# Designing a minibinder against an archaeal SCP2 domain

The target is an SCP2 domain-containing protein from a Thermoplasmata archaeon, possibly just one domain of it. The binding site is a mostly helical surface that mixes nonpolar and positively charged side chains.

Target sequence: MTVEEELALLVDRFNRRAETNPAVSDELSDLERTIRLRLTDEGTYAVDLRGGRLGGLRTSATGPADITITTDVATFHGLVRKDLGPMKAIFSQKLKIEGSLDDKLLFRRLL

Starting binder, 80 residues: DKEIEKLLKIFKQLDNYEEKAKIIKKLLKALIKKTKDKELKKELKDLLEYFEENEKKIINKKSMANFEFLIMIAIESENQ

Computed backbone of the complex, before any changes:
Amino acid sequence: MTVEEELALLVDRFNRRAETNPAVSDELSDLERTIRLRLTDEGTYAVDLRGGRLGGLRTSATGPADITITTDVATFHGLVRKDLGPMKAIFSQKLKIEGSLDDKLLFRRLL
Amino acid sequence: DKEIEKLLKIFKQLDNYEEKAKIIKKLLKALIKKTKDKELKKELKDLLEYFEENEKKIINKKSMANFEFLIMIAIESENQ
Repeated sequence: MTVEEELALLVDRFNRRAETNPAVSDELSDLERTIRLRLTDEGTYAVDLRGGRLGGLRTSATGPADITITTDVATFHGLVRKDLGPMKAIFSQKLKIEGSLDDKLLFRRLL
Repeated sequence: DKEIEKLLKIFKQLDNYEEKAKIIKKLLKALIKKTKDKELKKELKDLLEYFEENEKKIINKKSMANFEFLIMIAIESENQ
């Protein structure tokens, strides 16, 4: 699958989880955030968190973001397939998250 | 959990990265013991294994900041 297809899959997976799990939806329902995904060997994408849902997936993303996730295609693929855990990816510096501390703590909910 | 809170306080107060690394092992082991979430427990075990195999590579500012962030994620998951 392409990166765009994998990202769309993650968005759909998150939204289905939010529909069936009130704890996730309640935590995020009042937040509005822009999340940028920067792939060092491909390009930049963005999605918006709004009303407890992800949407607005776009390529060649410009403008400000509240959370920026930087990685490469190989690492992103491993995270989508769940072959690589996000904590190990962050600790081994294959995945970087930038943002406020509170926003960075939301990352676990996104994956 | 008072043990995890105490260890995190010590970790944040230490200036020496090698000393911080010793606390990391204790924090990971304590979190693994307390975590009931199977998926989180597996991630913490994988992280501990990575840390033990790469200890010299992680004695630096960036790795310590990354670890502090990850521990806070784990603690927030347990407190919910």

The site includes the target's M87, I90, F91, L101 and L105, along with the basic K88, K104, R108 and R109. The binder meets it mainly through its third and fourth helices.

All structures and outcomes here come from computer prediction, not from experiment. Each trial makes one mutation in the best design so far and is compared with that design.

## Trial 1: I58S

Which direction does binding move with I58S?

Result: Upward, in the prediction, so I58S is carried forward. In the binder's third helix, the small, polar serine touches target F91 just as isoleucine did. Meanwhile binder D37, L40 and I73 lose contact with target R108. The contacts do not explain the gain.

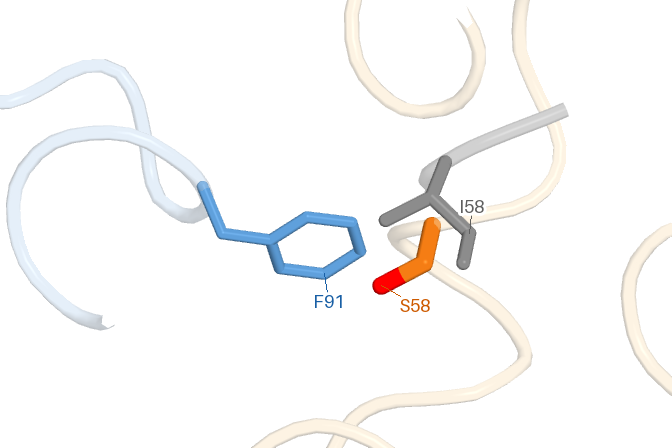
I58S beside target F91, with the old side chain in gray, the new one in orange and the target in blue. Throughout, dashed lines are the polar contacts of just the one model drawn; the description keeps to bonds found in a majority of the models.

## Trial 2: L47F

Does L47F damage binding to the target?

Result: It does; predicted binding suffers badly. Leucine in the third helix rests against target F91, and phenylalanine reaches target M87 too. However, binder L40 loses target M87, and binder Y50 loses target K88 and S92. The rigid ring probably pushes its neighbours out of place.

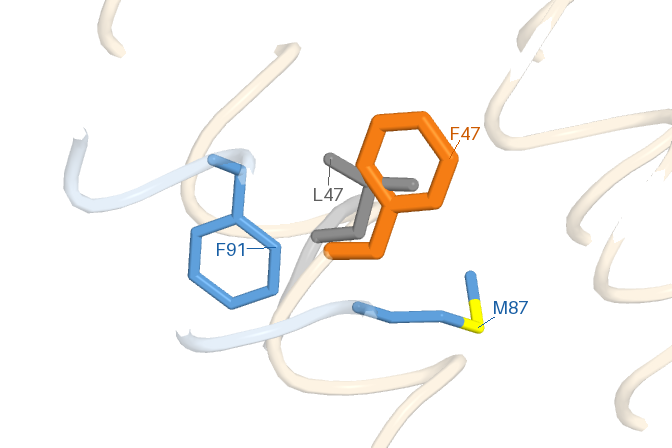
L47F with target M87 and F91, the old binder laid onto the new pose.

## Trial 3: F69L

Would the F69L variant bind weaker than the best design so far, or stronger?

Result: Probably neither; the two are predicted to be roughly equal, and F69 stays. This fourth-helix ring lies against target I90, I97 and K104, whereas leucine reaches only K104. Binder E39 and E43 gain salt bridges to target K82 and R108, respectively, which may offset the lost packing.

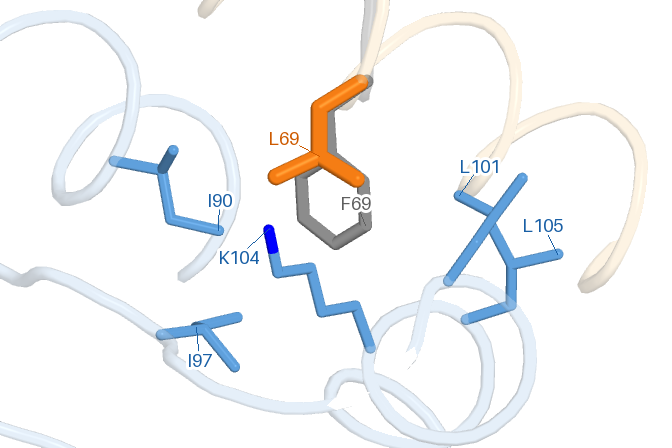
F69L among target I90, I97, L101, K104 and L105.

## Trial 4: E43L

Would the E43L variant be preferred for engaging the target?

Result: No, the best design so far is predicted to bind far better. Glutamate in the third helix lies along target G85, P86 and M87 and hydrogen-bonds to the M87 backbone. Leucine cannot make that bond. The variant has no reliable modelled placement, so its contacts cannot be interpreted.

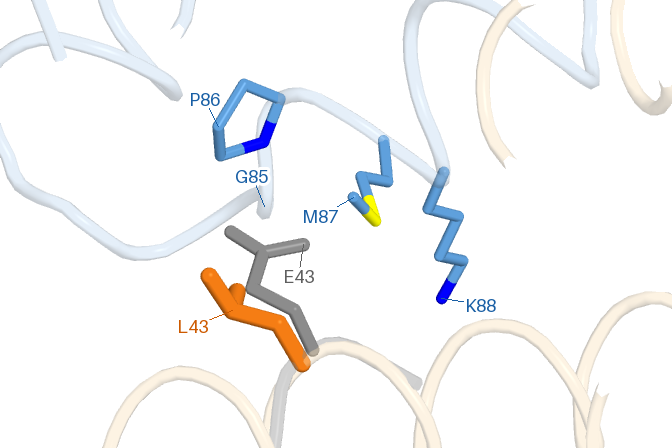
E43L near target G85, P86, M87 and K88, the variant laid onto the earlier design's pose.

## Trial 5: S63F

With S63F, is binding tightened or loosened?

Result: Greatly loosened, by the look of the prediction. Serine in the fourth helix touches target F91 and hydrogen-bonds to target Q93. Phenylalanine makes no consistent contact, and binder S58 and K62 lose their holds on those same residues. This spot seems to suit a small polar group better than a bulky ring.

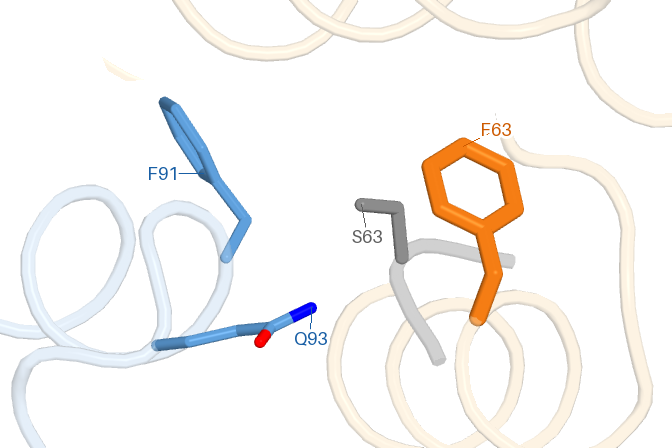
S63F near target F91 and Q93.

## Trial 6: I73M

Which direction does binding move with I73M?

Result: Predicted binding rises, and I73M joins I58S. Isoleucine in the fourth helix touches target M87, while the longer, unbranched methionine also reaches target R108. Binder L40 regains R108, and salt bridges form from binder E39 to target K82 and from binder E43 to R108. F69L brings those same indirect gains with no net benefit, so methionine's own fit may matter.

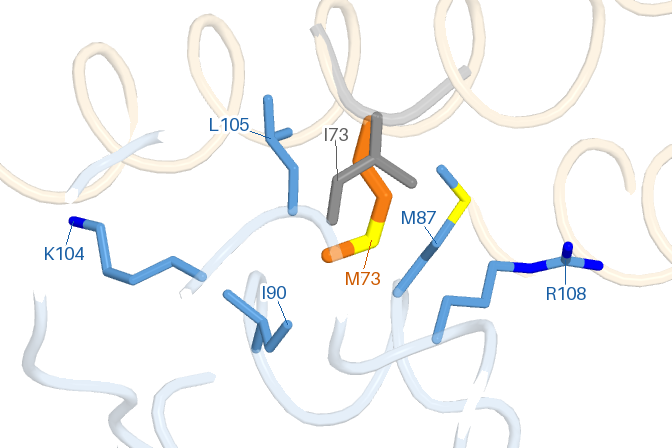
I73M among target M87, I90, K104, L105 and R108.

## Trial 7: E43G

Is E43G harmful to binding?

Result: It is; binding is predicted to weaken. Binder E43 now packs along target G85, P86 and R108, hydrogen-bonds to the backbone of target M87 and pairs with the charge of R108. Glycine only grazes M87. As with leucine, the loss of glutamate's polar reach is a likely cause, and glycine also tends to destabilize helices.

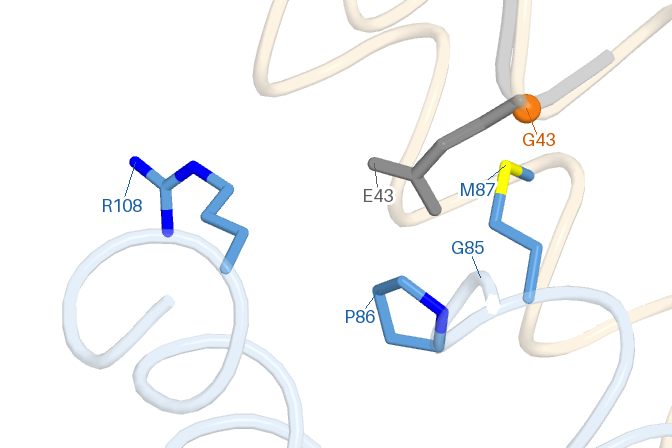
E43G with target G85, P86, M87 and R108.

## Trial 8: S77L

Would the S77L variant bind weaker or stronger?

Result: Much weaker, according to the prediction. At this fourth-helix position, both serine and leucine only brush target R108. Yet binder L40 and E43 lose their contacts with R108, which forms a salt bridge with binder E76 instead, and binder E39 loses target K82. The larger side chain may disturb how the arginine sits.

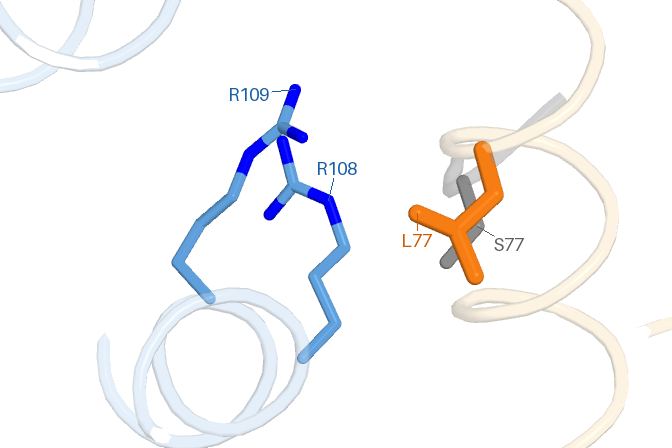
S77L beside target R108 and R109.

## Trial 9: Q80R

Would the Q80R variant be preferred over the best design so far?

Result: No; neither is predicted to bind better, and Q80 stays. The binder's last residue lies against target R109 and hydrogen-bonds to it. Arginine gives that up and just skims target E27. This contact appears dispensable, perhaps because chain ends are mobile.

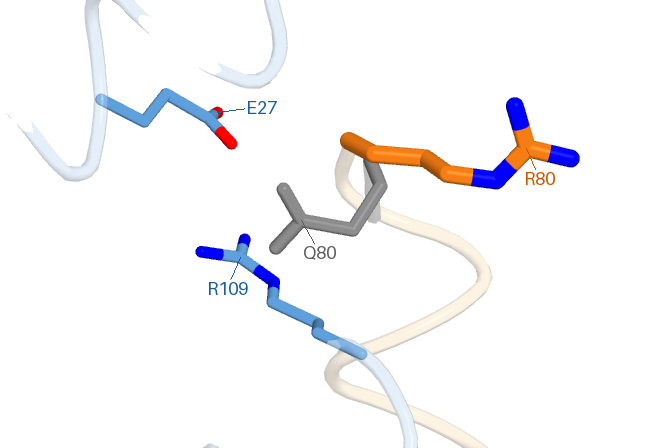
Q80R with target E27 and R109.

## Trial 10: L40F

Does L40F tighten or loosen binding?

Result: It loosens modelled binding sharply. Leucine in the third helix touches both target M87 and R108, but phenylalanine keeps only M87. Along the same helix, binder E39 loses target K82, binder E43 loses target P86 and binder Y50 loses target K88. As at position 47, a ring seems to shift the helix's fit.

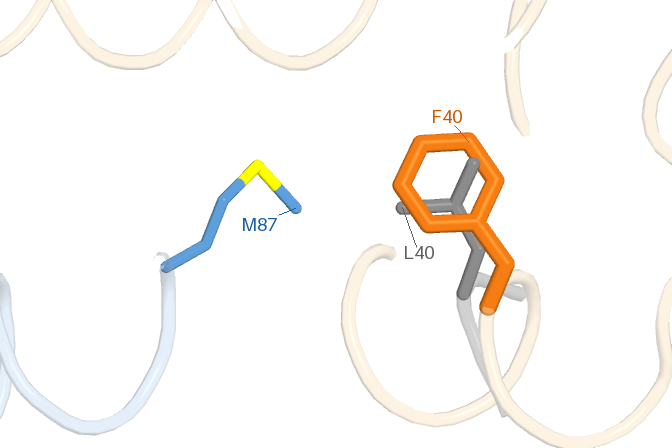
L40F beside target M87, the old binder laid onto the new pose.

## Trial 11: E43D

Which way does binding move with E43D?

Result: Steeply downward, in the prediction. Aspartate keeps the salt bridge to target R108 and touches target G85 and M87, but loses target P86 and the hydrogen bond to the M87 backbone. Charge alone is therefore not enough. Together, the leucine, glycine and aspartate variants suggest that this position needs both glutamate's length and its carboxylate.

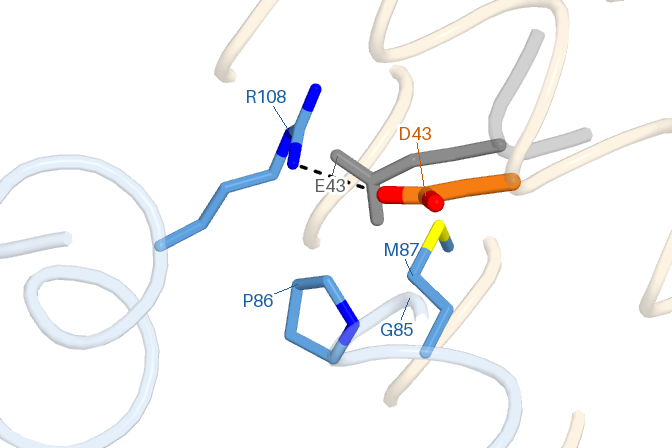
E43D with target G85, P86, M87 and R108.

## Trial 12: F69Y

Does F69Y damage binding?

Result: It doesn't; predicted binding is stable, and F69 is retained. In the best design so far, the binder's ring touches target I90, I97, L101, K104 and L105. Tyrosine loses I97 and L101 but adds a hydrogen bond to the K104 backbone. The position apparently accommodates a hydroxyl without profiting from it.

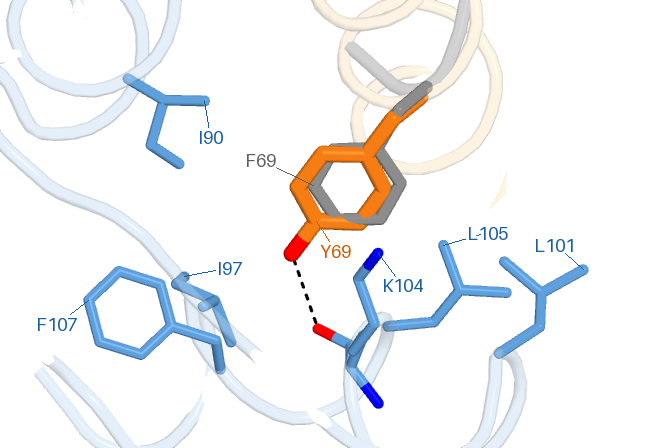
F69Y among target I90, I97, L101, K104, L105 and F107.

## Trial 13: E39K

Would the E39K variant bind weaker or stronger?

Result: The prediction is far weaker. Glutamate in the third helix forms a salt bridge with target K82, while lysine finds no lasting partner. Binder L40 also loses target R108, and binder M73 loses target M87. Losing the charge pair probably hurts, and repulsion from this basic surface may add to the cost.

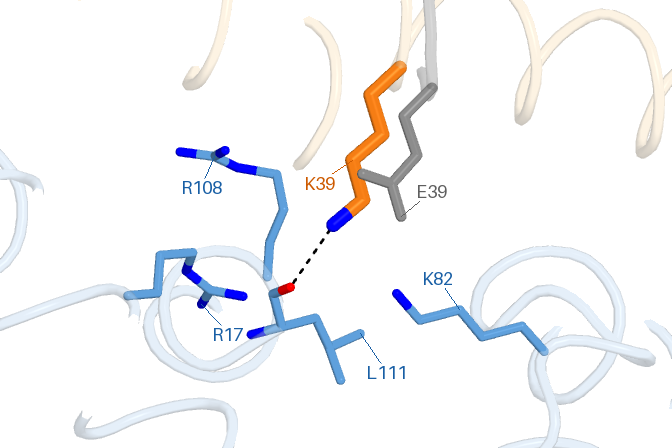
E39K with target R17, K82, R108 and L111.

## Trial 14: L44M

Would the L44M variant be preferred for engaging the target?

Result: No; the prediction is a tie, and L44 stays. Leucine in the third helix only grazes target M87, whereas methionine settles against it. Binder L47 also gains M87, but binder L40 and M73 lose it. The packing seems to be redistributed rather than improved.

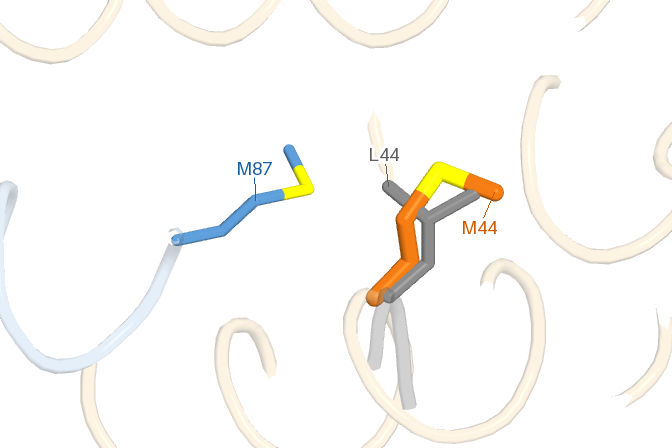
L44M beside target M87.

## Trial 15: E39L

With E39L, is binding tightened or loosened?

Result: Loosened a great deal, as modelled. Leucine loses the salt bridge to target K82 and makes no stable contact in its place. Binder L40 comes away from target M87 and R108, and a new salt bridge from binder D46 to target K88 does not make up the difference. Neutral leucine fares badly just as lysine does, which points to the missing acid as the shared cause.

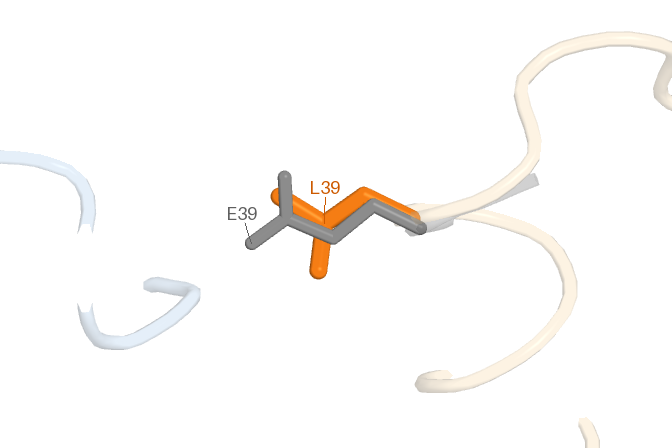
E39L, the old binder laid onto the new pose, with no target residue close enough to draw.

## Trial 16: F69T

Which direction does binding move with F69T?

Result: Nowhere; the prediction stays flat, and F69 remains. Of the ring's partners, threonine keeps only target K104. Binder M73 leaves target M87 and R108 for target L101, K104 and L105, perhaps filling the vacancy. With leucine, tyrosine and threonine all tolerated, position 69 looks less important than its broad contact suggests.

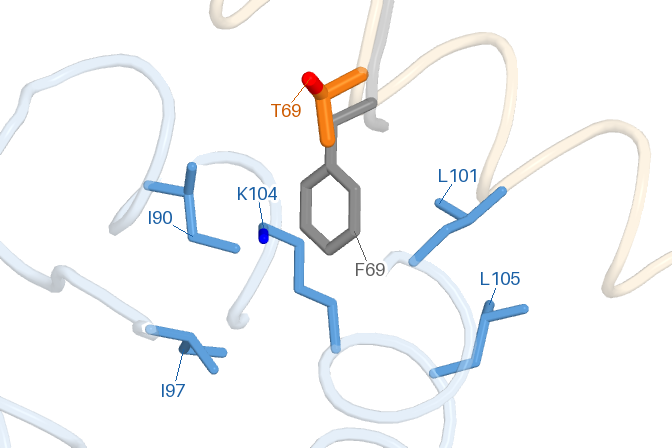
F69T among target I90, I97, L101, K104 and L105.

## Trial 17: F67M

Does F67M harm binding?

Result: It doesn't; predicted binding improves, and F67M joins I58S+I73M. Both side chains pack against target F91 from the fourth helix. Binder L47 gains target M87, while binder L40 loses it, binder E43 loses its backbone hydrogen bond and binder S58 loses F91. Flexible methionine may fit around F91 more easily, though the contacts alone do not account for the gain.

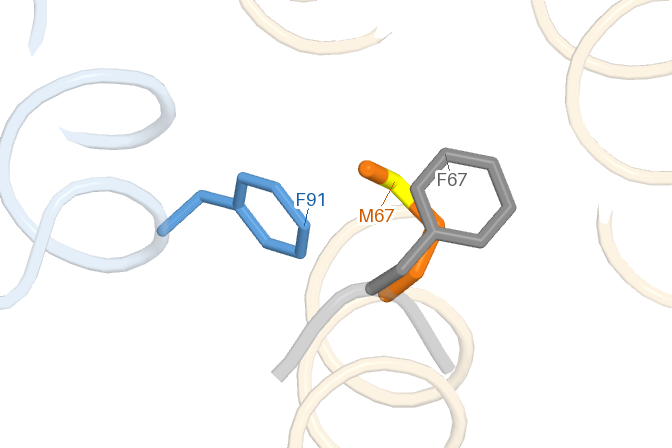
F67M beside target F91.

## Trial 18: N66R

Would the N66R variant bind weaker or stronger?

Result: Probably neither; predicted binding is about equal, and N66 stays. Asparagine in the fourth helix touches target F91. Arginine keeps that contact, hydrogen-bonds to the F91 backbone and reaches target Q93. These additions bring no net benefit, possibly because they compete with water at the interface's edge.

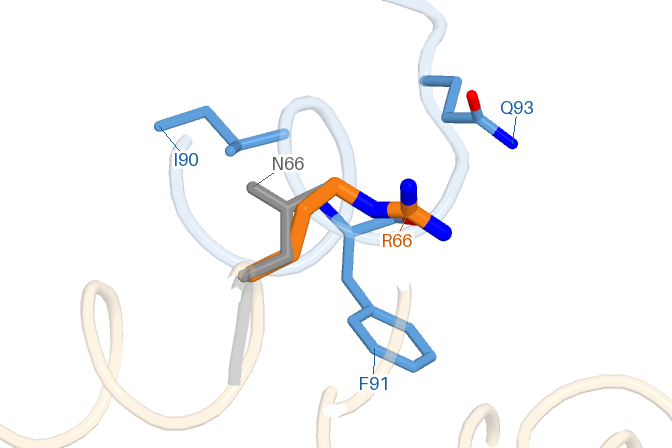
N66R with target I90, F91 and Q93.

## Trial 19: M64F

Would the M64F variant be preferred over the best design so far?

Result: No, the version with methionine is predicted to bind better. Neither side chain at this fourth-helix position makes consistent contact with the target, and binder S58 even regains target F91. The contacts leave the decline unexplained, although an effect on the binder's own packing is possible.

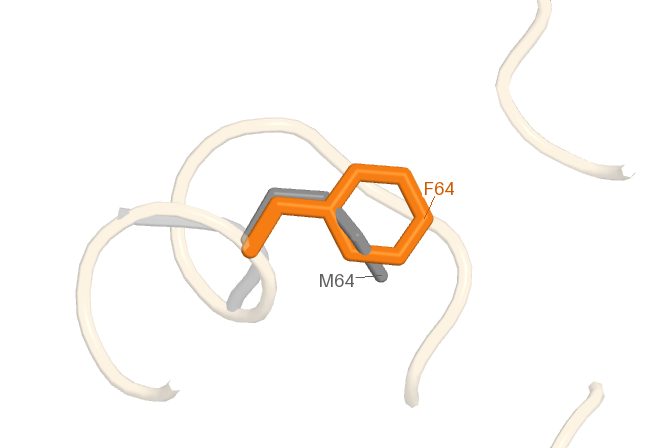
M64F, with no target residue close enough to draw.

## The final design

The best design overall is I58S+I73M+F67M. It is predicted to bind far better than the starting binder, and its interface is modelled with confidence.

Final sequence: DKEIEKLLKIFKQLDNYEEKAKIIKKLLKALIKKTKDKELKKELKDLLEYFEENEKKSINKKSMANMEFLIMMAIESENQ

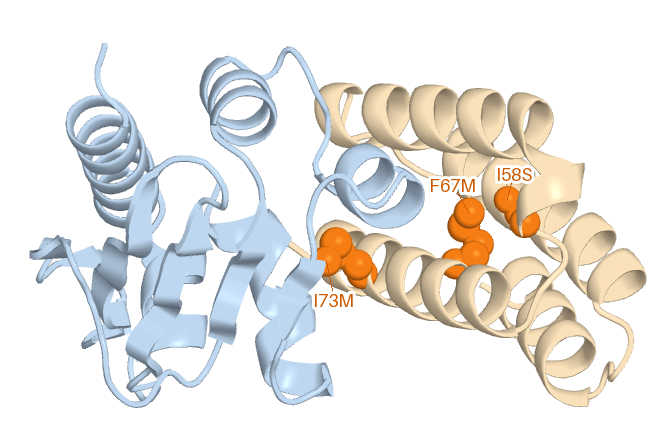
The final complex, with the target in pale blue, the binder in pale orange and the I58S, F67M and I73M side chains as orange spheres.

## What this target wants from a binder

The predictions favor a close, largely nonpolar fit around target M87 and F91. Binder L44, L47 and L70 cover M87, while binder L47, Y50, F51, S63, N66, M67 and L70 surround F91. Of these, Y50, F51 and L70 are never mutated, so their importance is inferred from contacts alone. Methionine is favored over phenylalanine at binder position 67 and over isoleucine at 73, where it joins binder L40 against target R108. Serine is favored over isoleucine at 58, for reasons that remain unclear.

The predictions also favor glutamate at binder positions 39 and 43, paired with target K82 and R108. Even aspartate is a poor substitute at 43. Small serines suit binder positions 63 and 77, next to target F91 and R108 respectively. Binder positions 44, 66, 69 and 80 tolerate the replacements tried, without predicted gain.

The changes to avoid are removing either glutamate and adding bulk in the form of phenylalanine at binder positions 40, 47, 63 or 64, or leucine at 77. On this surface, the predictions favor well-placed acids and side chains that fit without displacing their neighbours.